Polymerase/histidinol phosphatase N-terminal domain-containing protein, from Chloroflexota bacterium, offers a binder two kinds of surface at once. One part is a greasy helical stretch of isoleucine, leucine and proline. Beside it lie loops crowded with arginines, which carry positive charge and hold water tightly. A binder must bury oily side chains against the first part and still find suitable partners for the second.

Target sequence: MTPRHDILRLIDPADLAPADSVRPPGGALVELHAHSSNRSRDSGVTVQALIEQAKHRGLDALCLTEHNTLWPDDEIRELSERHEFTVIAGMELGTDVGHVLVFGLPRYHPELLEIDRLHRVVAAEGAVAVLAHPMRHRPGRHPGWEEIQTWFHGVEVINGDHSDTVGGYHHSQTESLGLAAVAGSDAHSRPAVGRVATAVPSYVAGIYDLVRAISNGSAYPVDMRPRRTIE

The starting point was a small helical protein of 84 residues.

Starting binder: SMKELWEHFTEFFLSLSDDDFNEIMSNLKKAVDGKITKDEFQKLLYDKFLKYMEEHAPDVDKDDIKDFIEEIASNLMIMGEQNR

The predicted pose of the binder on its target:
Amino acid sequence: MTPRHDILRLIDPADLAPADSVRPPGGALVELHAHSSNRSRDSGVTVQALIEQAKHRGLDALCLTEHNTLWPDDEIRELSERHEFTVIAGMELGTDVGHVLVFGLPRYHPELLEIDRLHRVVAAEGAVAVLAHPMRHRPGRHPGWEEIQTWFHGVEVINGDHSDTVGGYHHSQTESLGLAAVAGSDAHSRPAVGRVATAVPSYVAGIYDLVRAISNGSAYPVDMRPRRTIE
Amino acid sequence: SMKELWEHFTEFFLSLSDDDFNEIMSNLKKAVDGKITKDEFQKLLYDKFLKYMEEHAPDVDKDDIKDFIEEIASNLMIMGEQNR
């Protein structure tokens, strides 16, 4: 009845869709985009807290996509074993055309921050590259859709820091070009984890399964956040 | 619990003076427009809710209040962005 009641209906934190209601049968829900205080200066949440929150939300895997660095394989294995939870290492690279999530590269190199170099290395290694949060305003060159189709395997069409939804502009454009449409929370705090997720319609044991799902277009975005629009 | 905190927040929000409500909504608009940061908006909301909680439920853990308000502020920011 009042504006205050209308606002309260739109911001209730208990309205997140349960993971089990949206998980594909035989598949997985993956947190694709998260930053830990361990390796990202702008994060306020430890890797342990990220994993605990992903488990609490009912997710099946957590990707650590630290800024311009890669967790060592042995540390990822130890985290996965200790927590009995699938942890995957990728990177969020701050490139000349924007932020790019990368999975399947063996190491970080500063030359990867140039898209022409990154694109070639990704192809040579059989990795995948995902354009992060294209809806976010930022300085520098923005790729057009033809460049996006050339350089990337997918697009983060839903980012947990932004209001974009399934079926929106970026999602529709990405699908029309045959790219994987994915979601990531861009988590820098415990509450941010798992408000959106990437669904994979098959079992995910590690990075290989994720790379396959993105490269073959079977991954898709899930937004568990309630509707936030005043009508 | 989240449920308990939500009930307290609902009472707090509905009981705000018009001045406090307008201050919160004005700062939300500024944060959505990029004139202040999300953290600055979040702190404003936290300070007002903490004062309410110290009076009405003083035994609730401040860290739980802080985490709850971060989630509320995020939801408010999304609502503000979607309703520009």

Everything here, structures and binding effects alike, was computed; nothing was measured in a laboratory.

In the starting model, the binder's first helix laid Trp6, Phe9 and Phe13 along the target's Leu8 and its neighbors. Its last helix, including residues 67 to 83, ran from the target's Pro13 and Pro191 to the loop around Arg228. Each variant below carried one swap and was compared with the running best, the strongest predicted design up to that point.

The first swap was glutamate 70 to aspartate, in the last helix. After it, the binder was predicted to bind about as before, so the running best stayed put. Glu70 had hydrogen-bonded to the target's Ser189 and rested against Pro191. The shorter aspartate kept the hydrogen bond but lost the proline contact, which suggests that this contact mattered little.

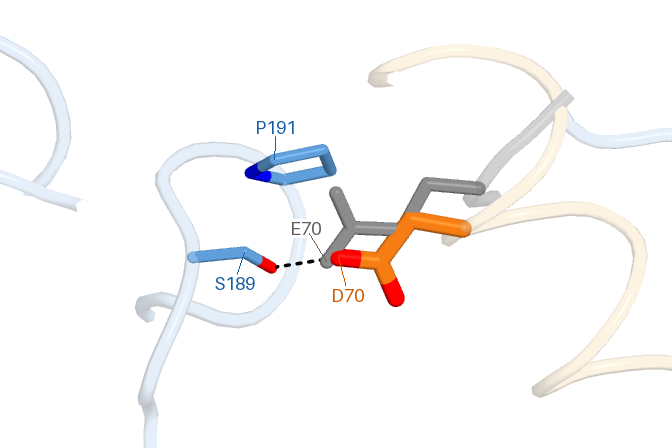
Glutamate 70 to aspartate beside the target's Ser189 and Pro191, with the old side chain in gray, the new one in orange and the target's residues in blue. Throughout, dashed lines are the polar contacts of just the one model drawn; the discussion ignores those that don't recur across predictions.

Next came phenylalanine 13 to arginine, in the first helix. Engagement of the target by this variant was predicted to wane drastically, and the swap was dropped. Phe13 had packed on the target's Arg4, Ile7 and Leu8, while its backbone hydrogen-bonded to Arg4. With arginine there, the modeling gave no reliable placement of the binder. A likely reason is that a positive charge suits neither the oily neighbors nor Arg4, which is positive itself.

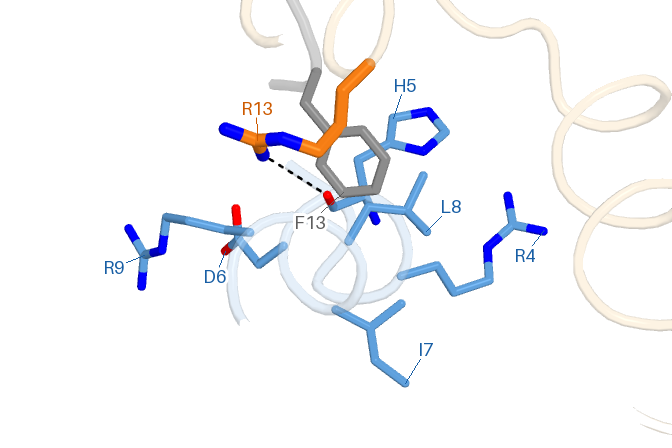
Phenylalanine 13 to arginine, near the target's Arg4, Ile7 and Leu8.

The next variant had leucine 76 to phenylalanine, in the last helix. In our computational screen, the swap was predicted to leave binding essentially unchanged, and it was not carried forward. Leu76 had packed on the target's Ile11; the larger phenylalanine reached Ile7 as well. Both side chains are hydrophobic, so either probably suits this oily spot.

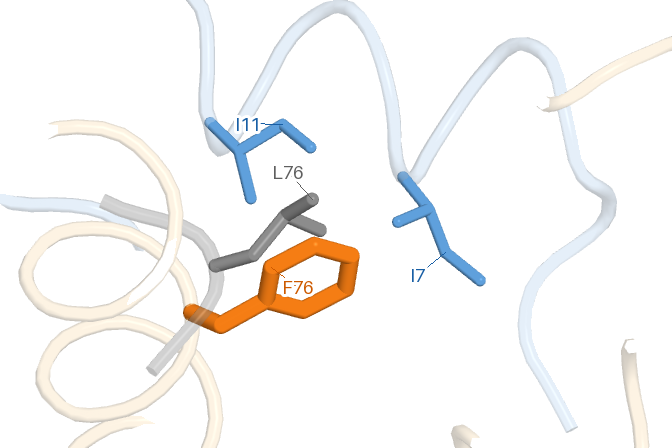
Leucine 76 to phenylalanine, against the target's Ile7 and Ile11.

Then came isoleucine 78 to aspartate, farther along the same helix. Isoleucine 78 to aspartate / the target: strongly favorable, by prediction. It became the new running best. Ile78 had set an oily side chain against the target's Ser163, Arg225 and Arg228. Aspartate formed salt bridges with Arg195, Arg225 and Arg228 instead. The natural inference is that a negative charge answers this arginine cluster far better than grease does.

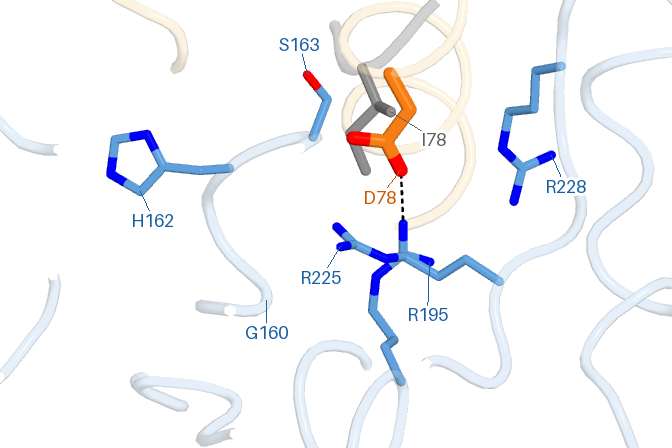
Isoleucine 78 to aspartate, amid the target's Arg195, Arg225 and Arg228.

On that background, the next swap was glutamine 82 to glutamate. It is worth a look, because it was predicted to impair binding to the target, and the running best held. Gln82 had hydrogen-bonded to the backbone of the target's Arg228. Glutamate kept that bond and added others to Thr229, yet Asp78 lost its salt bridge with Arg228, and the binder's Trp6 lost a hydrogen bond to the target's Asp12. New local contacts may not have repaid those losses, though the contacts alone cannot settle it.

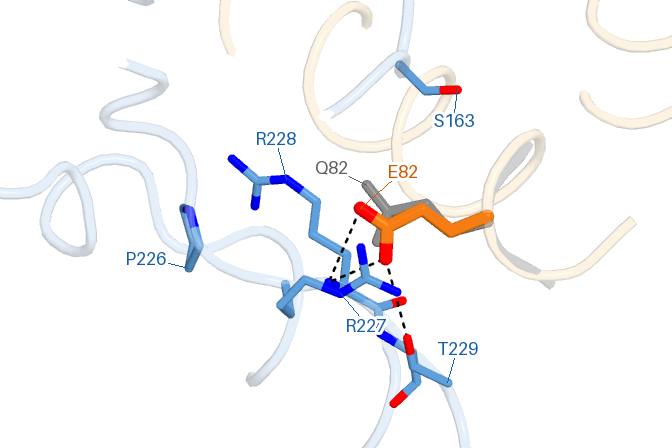
Glutamine 82 to glutamate, by the target's Arg227, Arg228 and Thr229.

The following variant changed asparagine 83 to phenylalanine, near the end of the last helix. After this swap, the binder was predicted to bind much more loosely, and the running best was kept. Asn83 had hydrogen-bonded to the backbone of the target's Arg228 and Ile230 and packed on Thr229 and Ile230. Phenylalanine only packed on Ile230. Its side chain cannot hydrogen-bond as an amide does, which probably left the target's backbone unsatisfied.

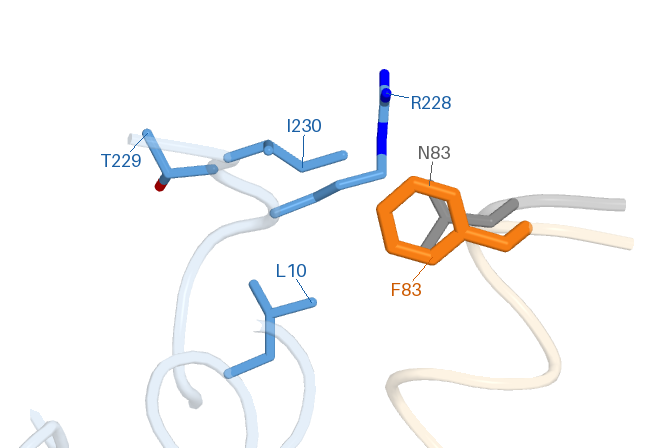
Asparagine 83 to phenylalanine, beside the target's Arg228, Thr229 and Ile230.

Position 82 came up again, this time as glutamine 82 to methionine. Engagement of the target by this variant was predicted to wane severely, so the swap was set aside. The hydrogen bond to the backbone of Arg228 disappeared, and methionine made only marginal contact with the target. Asp78 also lost its salt bridges with Arg225 and Arg228. A nonpolar side chain could not replace the amide's hydrogen bond, which is a plausible part of the cost.

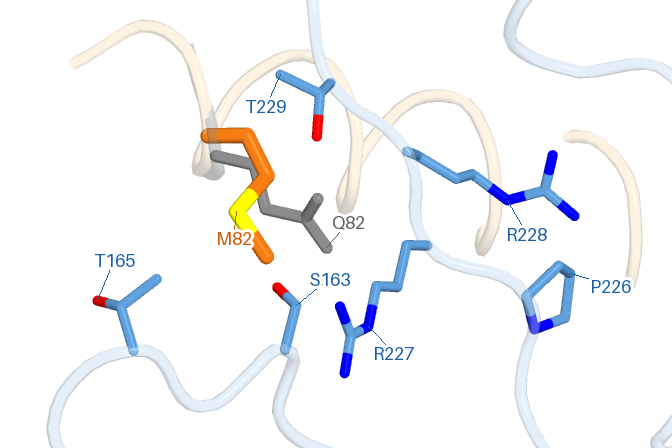
Glutamine 82 to methionine, near the target's Ser163, Thr165 and Arg228.

Toward the start of the last helix, the next swap was aspartate 67 to tyrosine. In our computational screen, it was predicted to weaken binding greatly, and the running best remained in place. Asp67 had packed on the target's Pro191; tyrosine packed on Ser189 instead. Farther away, Trp6 lost its hydrogen bond to Asp12 and Asp78 its salt bridge with Arg228. Tyrosine's extra bulk may have disturbed the fit, but the contacts do not fully explain so large a drop.

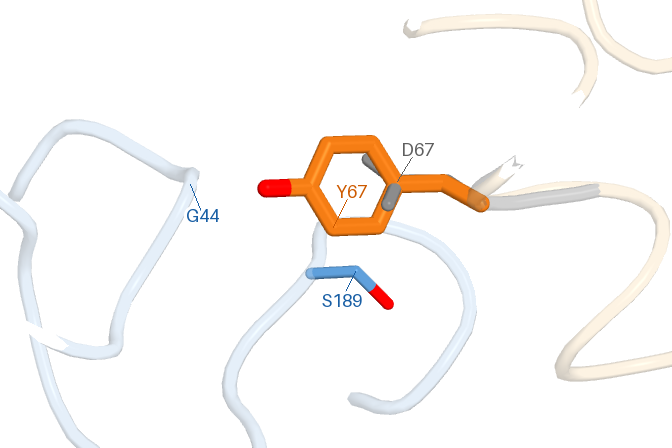
Aspartate 67 to tyrosine near the target's Ser189, with the old binder laid onto the new pose.

Another variant returned to position 83, with asparagine 83 to glutamine. Asparagine 83 to glutamine / the target: strongly unfavorable, by prediction. It was not kept. Glutamine carries the same amide on a longer side chain. It held the hydrogen bond to the backbone of Arg228 but lost the one to Ile230, along with the packing on Thr229 and Ile230. Side-chain length, and not just polarity, seems to count here.

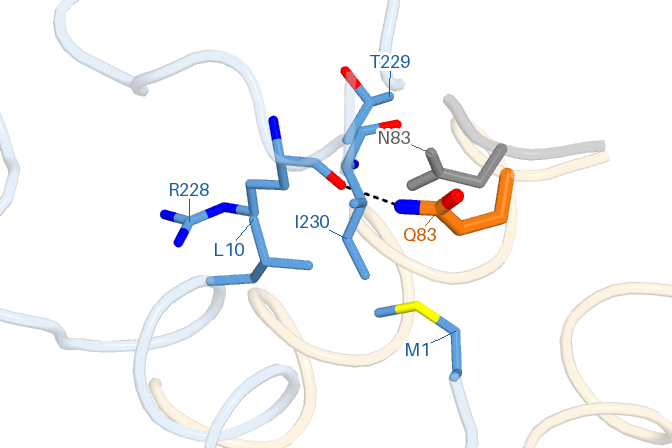
Asparagine 83 to glutamine, beside the target's Arg228, Thr229 and Ile230.

The first helix was next, with phenylalanine 9 to alanine. It is worth a look, because it was predicted to impair binding to the target severely; the running best stood. Phe9 had packed on the target's Leu8. With alanine, the model no longer placed the binder reliably. Alanine is probably too small to fill the space the ring had occupied.

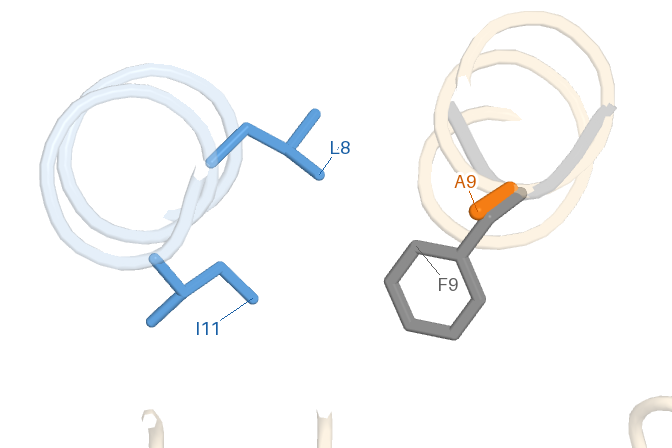
Phenylalanine 9 to alanine near the target's Leu8 and Ile11, with the variant laid onto the earlier design's pose.

The same residue was then changed from phenylalanine 9 to leucine. After this swap, the binder was predicted to bind far more loosely, and the running best did not change. Again there was no trustworthy placement. Leucine is oily and much larger than alanine, so hydrophobic character alone appears insufficient; the size or aromatic character of phenylalanine seems to matter.

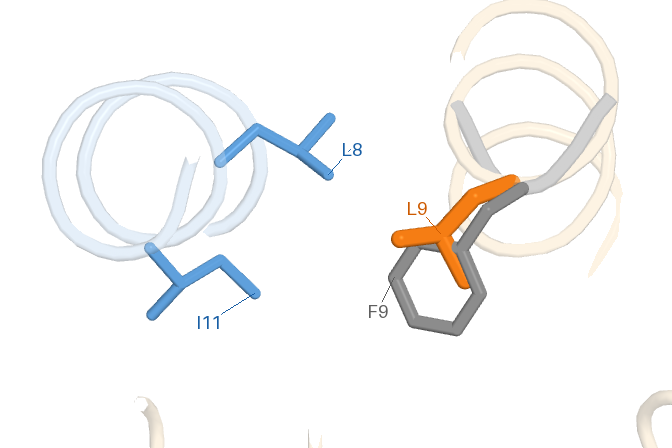
Phenylalanine 9 to leucine near the target's Leu8 and Ile11, with the variant laid onto the earlier design's pose.

Lysine 38 to histidine moved attention to the third helix. Engagement of the target by this variant was predicted to wane sharply, and lysine was retained. In the running best, Lys38 formed a salt bridge with the target's Asp161. Histidine made no lasting contact with the target, and Trp6 again lost its hydrogen bond to Asp12. Histidine is shorter and mostly uncharged at neutral pH, so it was likely a poor stand-in for lysine.

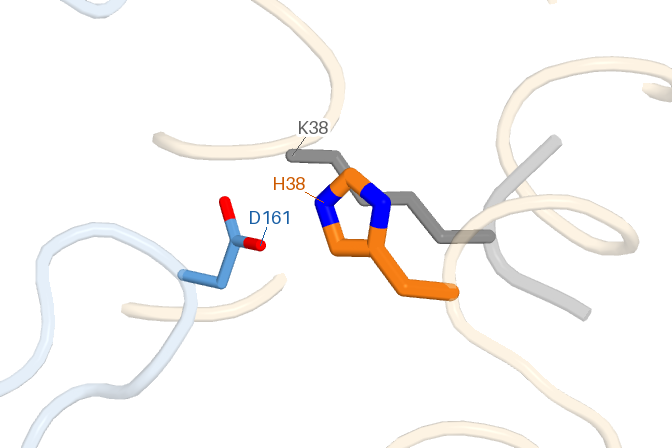
Lysine 38 to histidine, facing the target's Asp161.

Back in the last helix, the next swap was serine 74 to tyrosine. In our computational screen, it was predicted to strengthen binding, and it joined aspartate 78 in the running best. Ser74 had made only a glancing contact with the target's Arg195. Tyrosine packed on Arg195 and Arg225, and hydrogen-bonded to Arg225 and to the backbone of Gly160. Asp78 gave up its salt bridge with Arg195 but gained a hydrogen bond to Ser163. A large aromatic ring with a hydroxyl group can both pack and hydrogen-bond, which probably suits this arginine-lined spot.

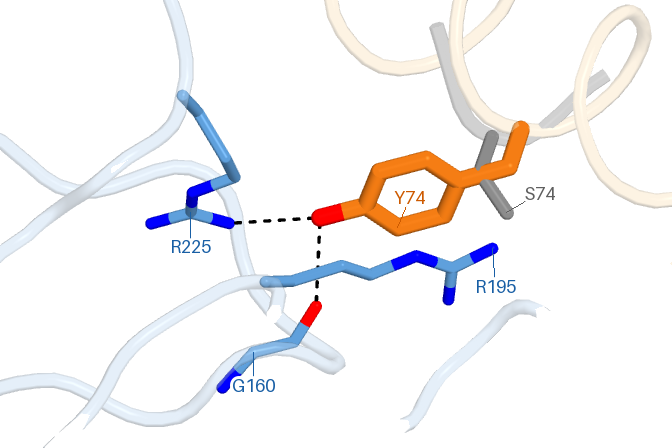
Serine 74 to tyrosine, by the target's Gly160, Arg195 and Arg225.

The next variant had threonine 10 to serine, in the first helix. Threonine 10 to serine / the target: no real effect, by prediction. The running best carried on unaltered. Both side chains only grazed the target's Leu8, so there was little contact to lose.

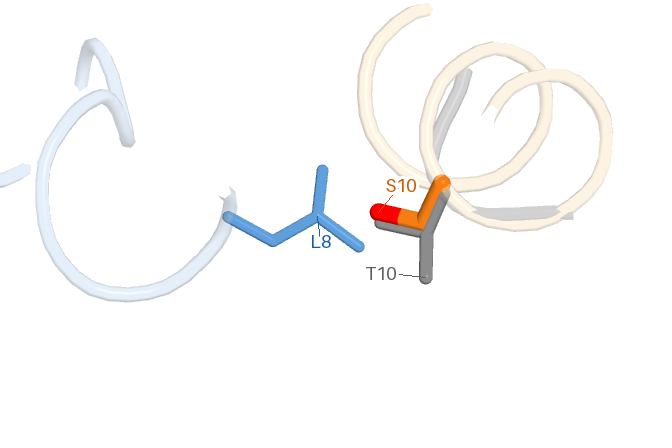
Threonine 10 to serine, near the target's Leu8.

Methionine 2 to glutamate followed, at the very start of the binder. It is worth a look, because it was predicted to improve binding to the target, and it was added to the running best. Both methionine and glutamate packed on the target's Pro13, and no other contact changed. The contacts therefore do not explain the gain.

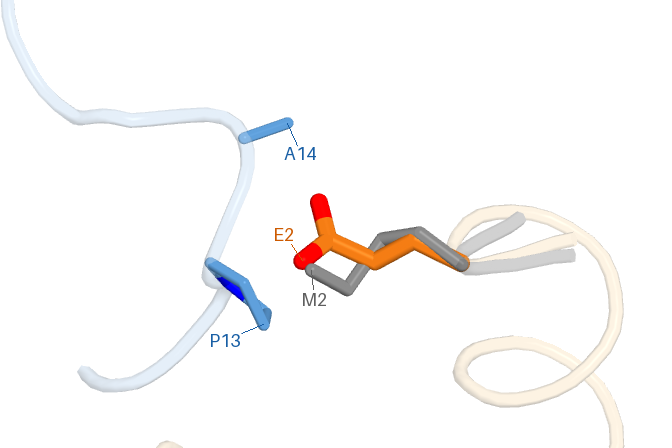
Methionine 2 to glutamate, beside the target's Pro13 and Ala14.

Position 78 was then revisited, with aspartate 78 to leucine. After this swap, the binder was predicted to bind more loosely, and aspartate stayed. Asp78 had held a salt bridge with Arg228 and a hydrogen bond to Ser163. Leucine packed on Ser163 and Arg225 but could form neither. Glu70 picked up a salt bridge with Arg195, which apparently did not make up for the loss.

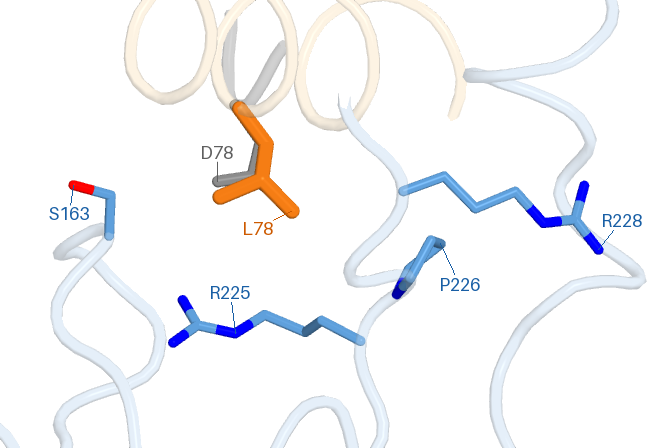
Aspartate 78 to leucine, near the target's Ser163, Arg225 and Arg228.

The overall best was therefore the design with glutamate 2, tyrosine 74 and aspartate 78, predicted to bind far more strongly than the starting binder.

Final binder: SEKELWEHFTEFFLSLSDDDFNEIMSNLKKAVDGKITKDEFQKLLYDKFLKYMEEHAPDVDKDDIKDFIEEIAYNLMDMGEQNR

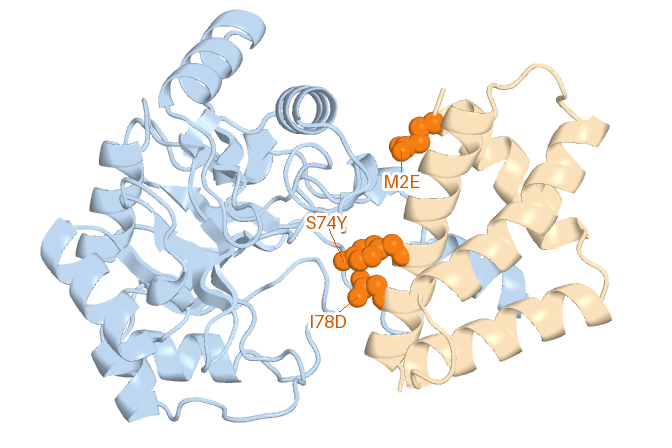
The whole final complex, with the target in pale blue, the binder in pale orange and the side chains that differ from the start as orange spheres.

What the predictions favor for this target is a binder that matches each part of the site in kind. Against the helical stretch around Ile7 and Leu8, they favor phenylalanine at binder positions 9 and 13. Neither alanine nor leucine was predicted to replace Phe9, and arginine is best avoided at 13, next to the target's Arg4. Position 76 sits against oily residues, and leucine and phenylalanine looked equally acceptable there.

Toward the arginine loops, the predictions favor aspartate at 78, where both isoleucine and leucine fared worse, and tyrosine over serine at 74. That does not make every nearby position a place for more negative charge: glutamine was preferred to glutamate, and to methionine, at 82. At 83, asparagine's short amide seemed to fit the target's backbone better than longer glutamine or oily phenylalanine. Lys38 is worth keeping opposite Asp161, and Asp67 is better left than replaced by tyrosine.

Positions 10 and 70 tolerated the small changes tried there. Glutamate at 2 was favored for reasons the contacts do not show, so it is the least certain lesson to carry to another design.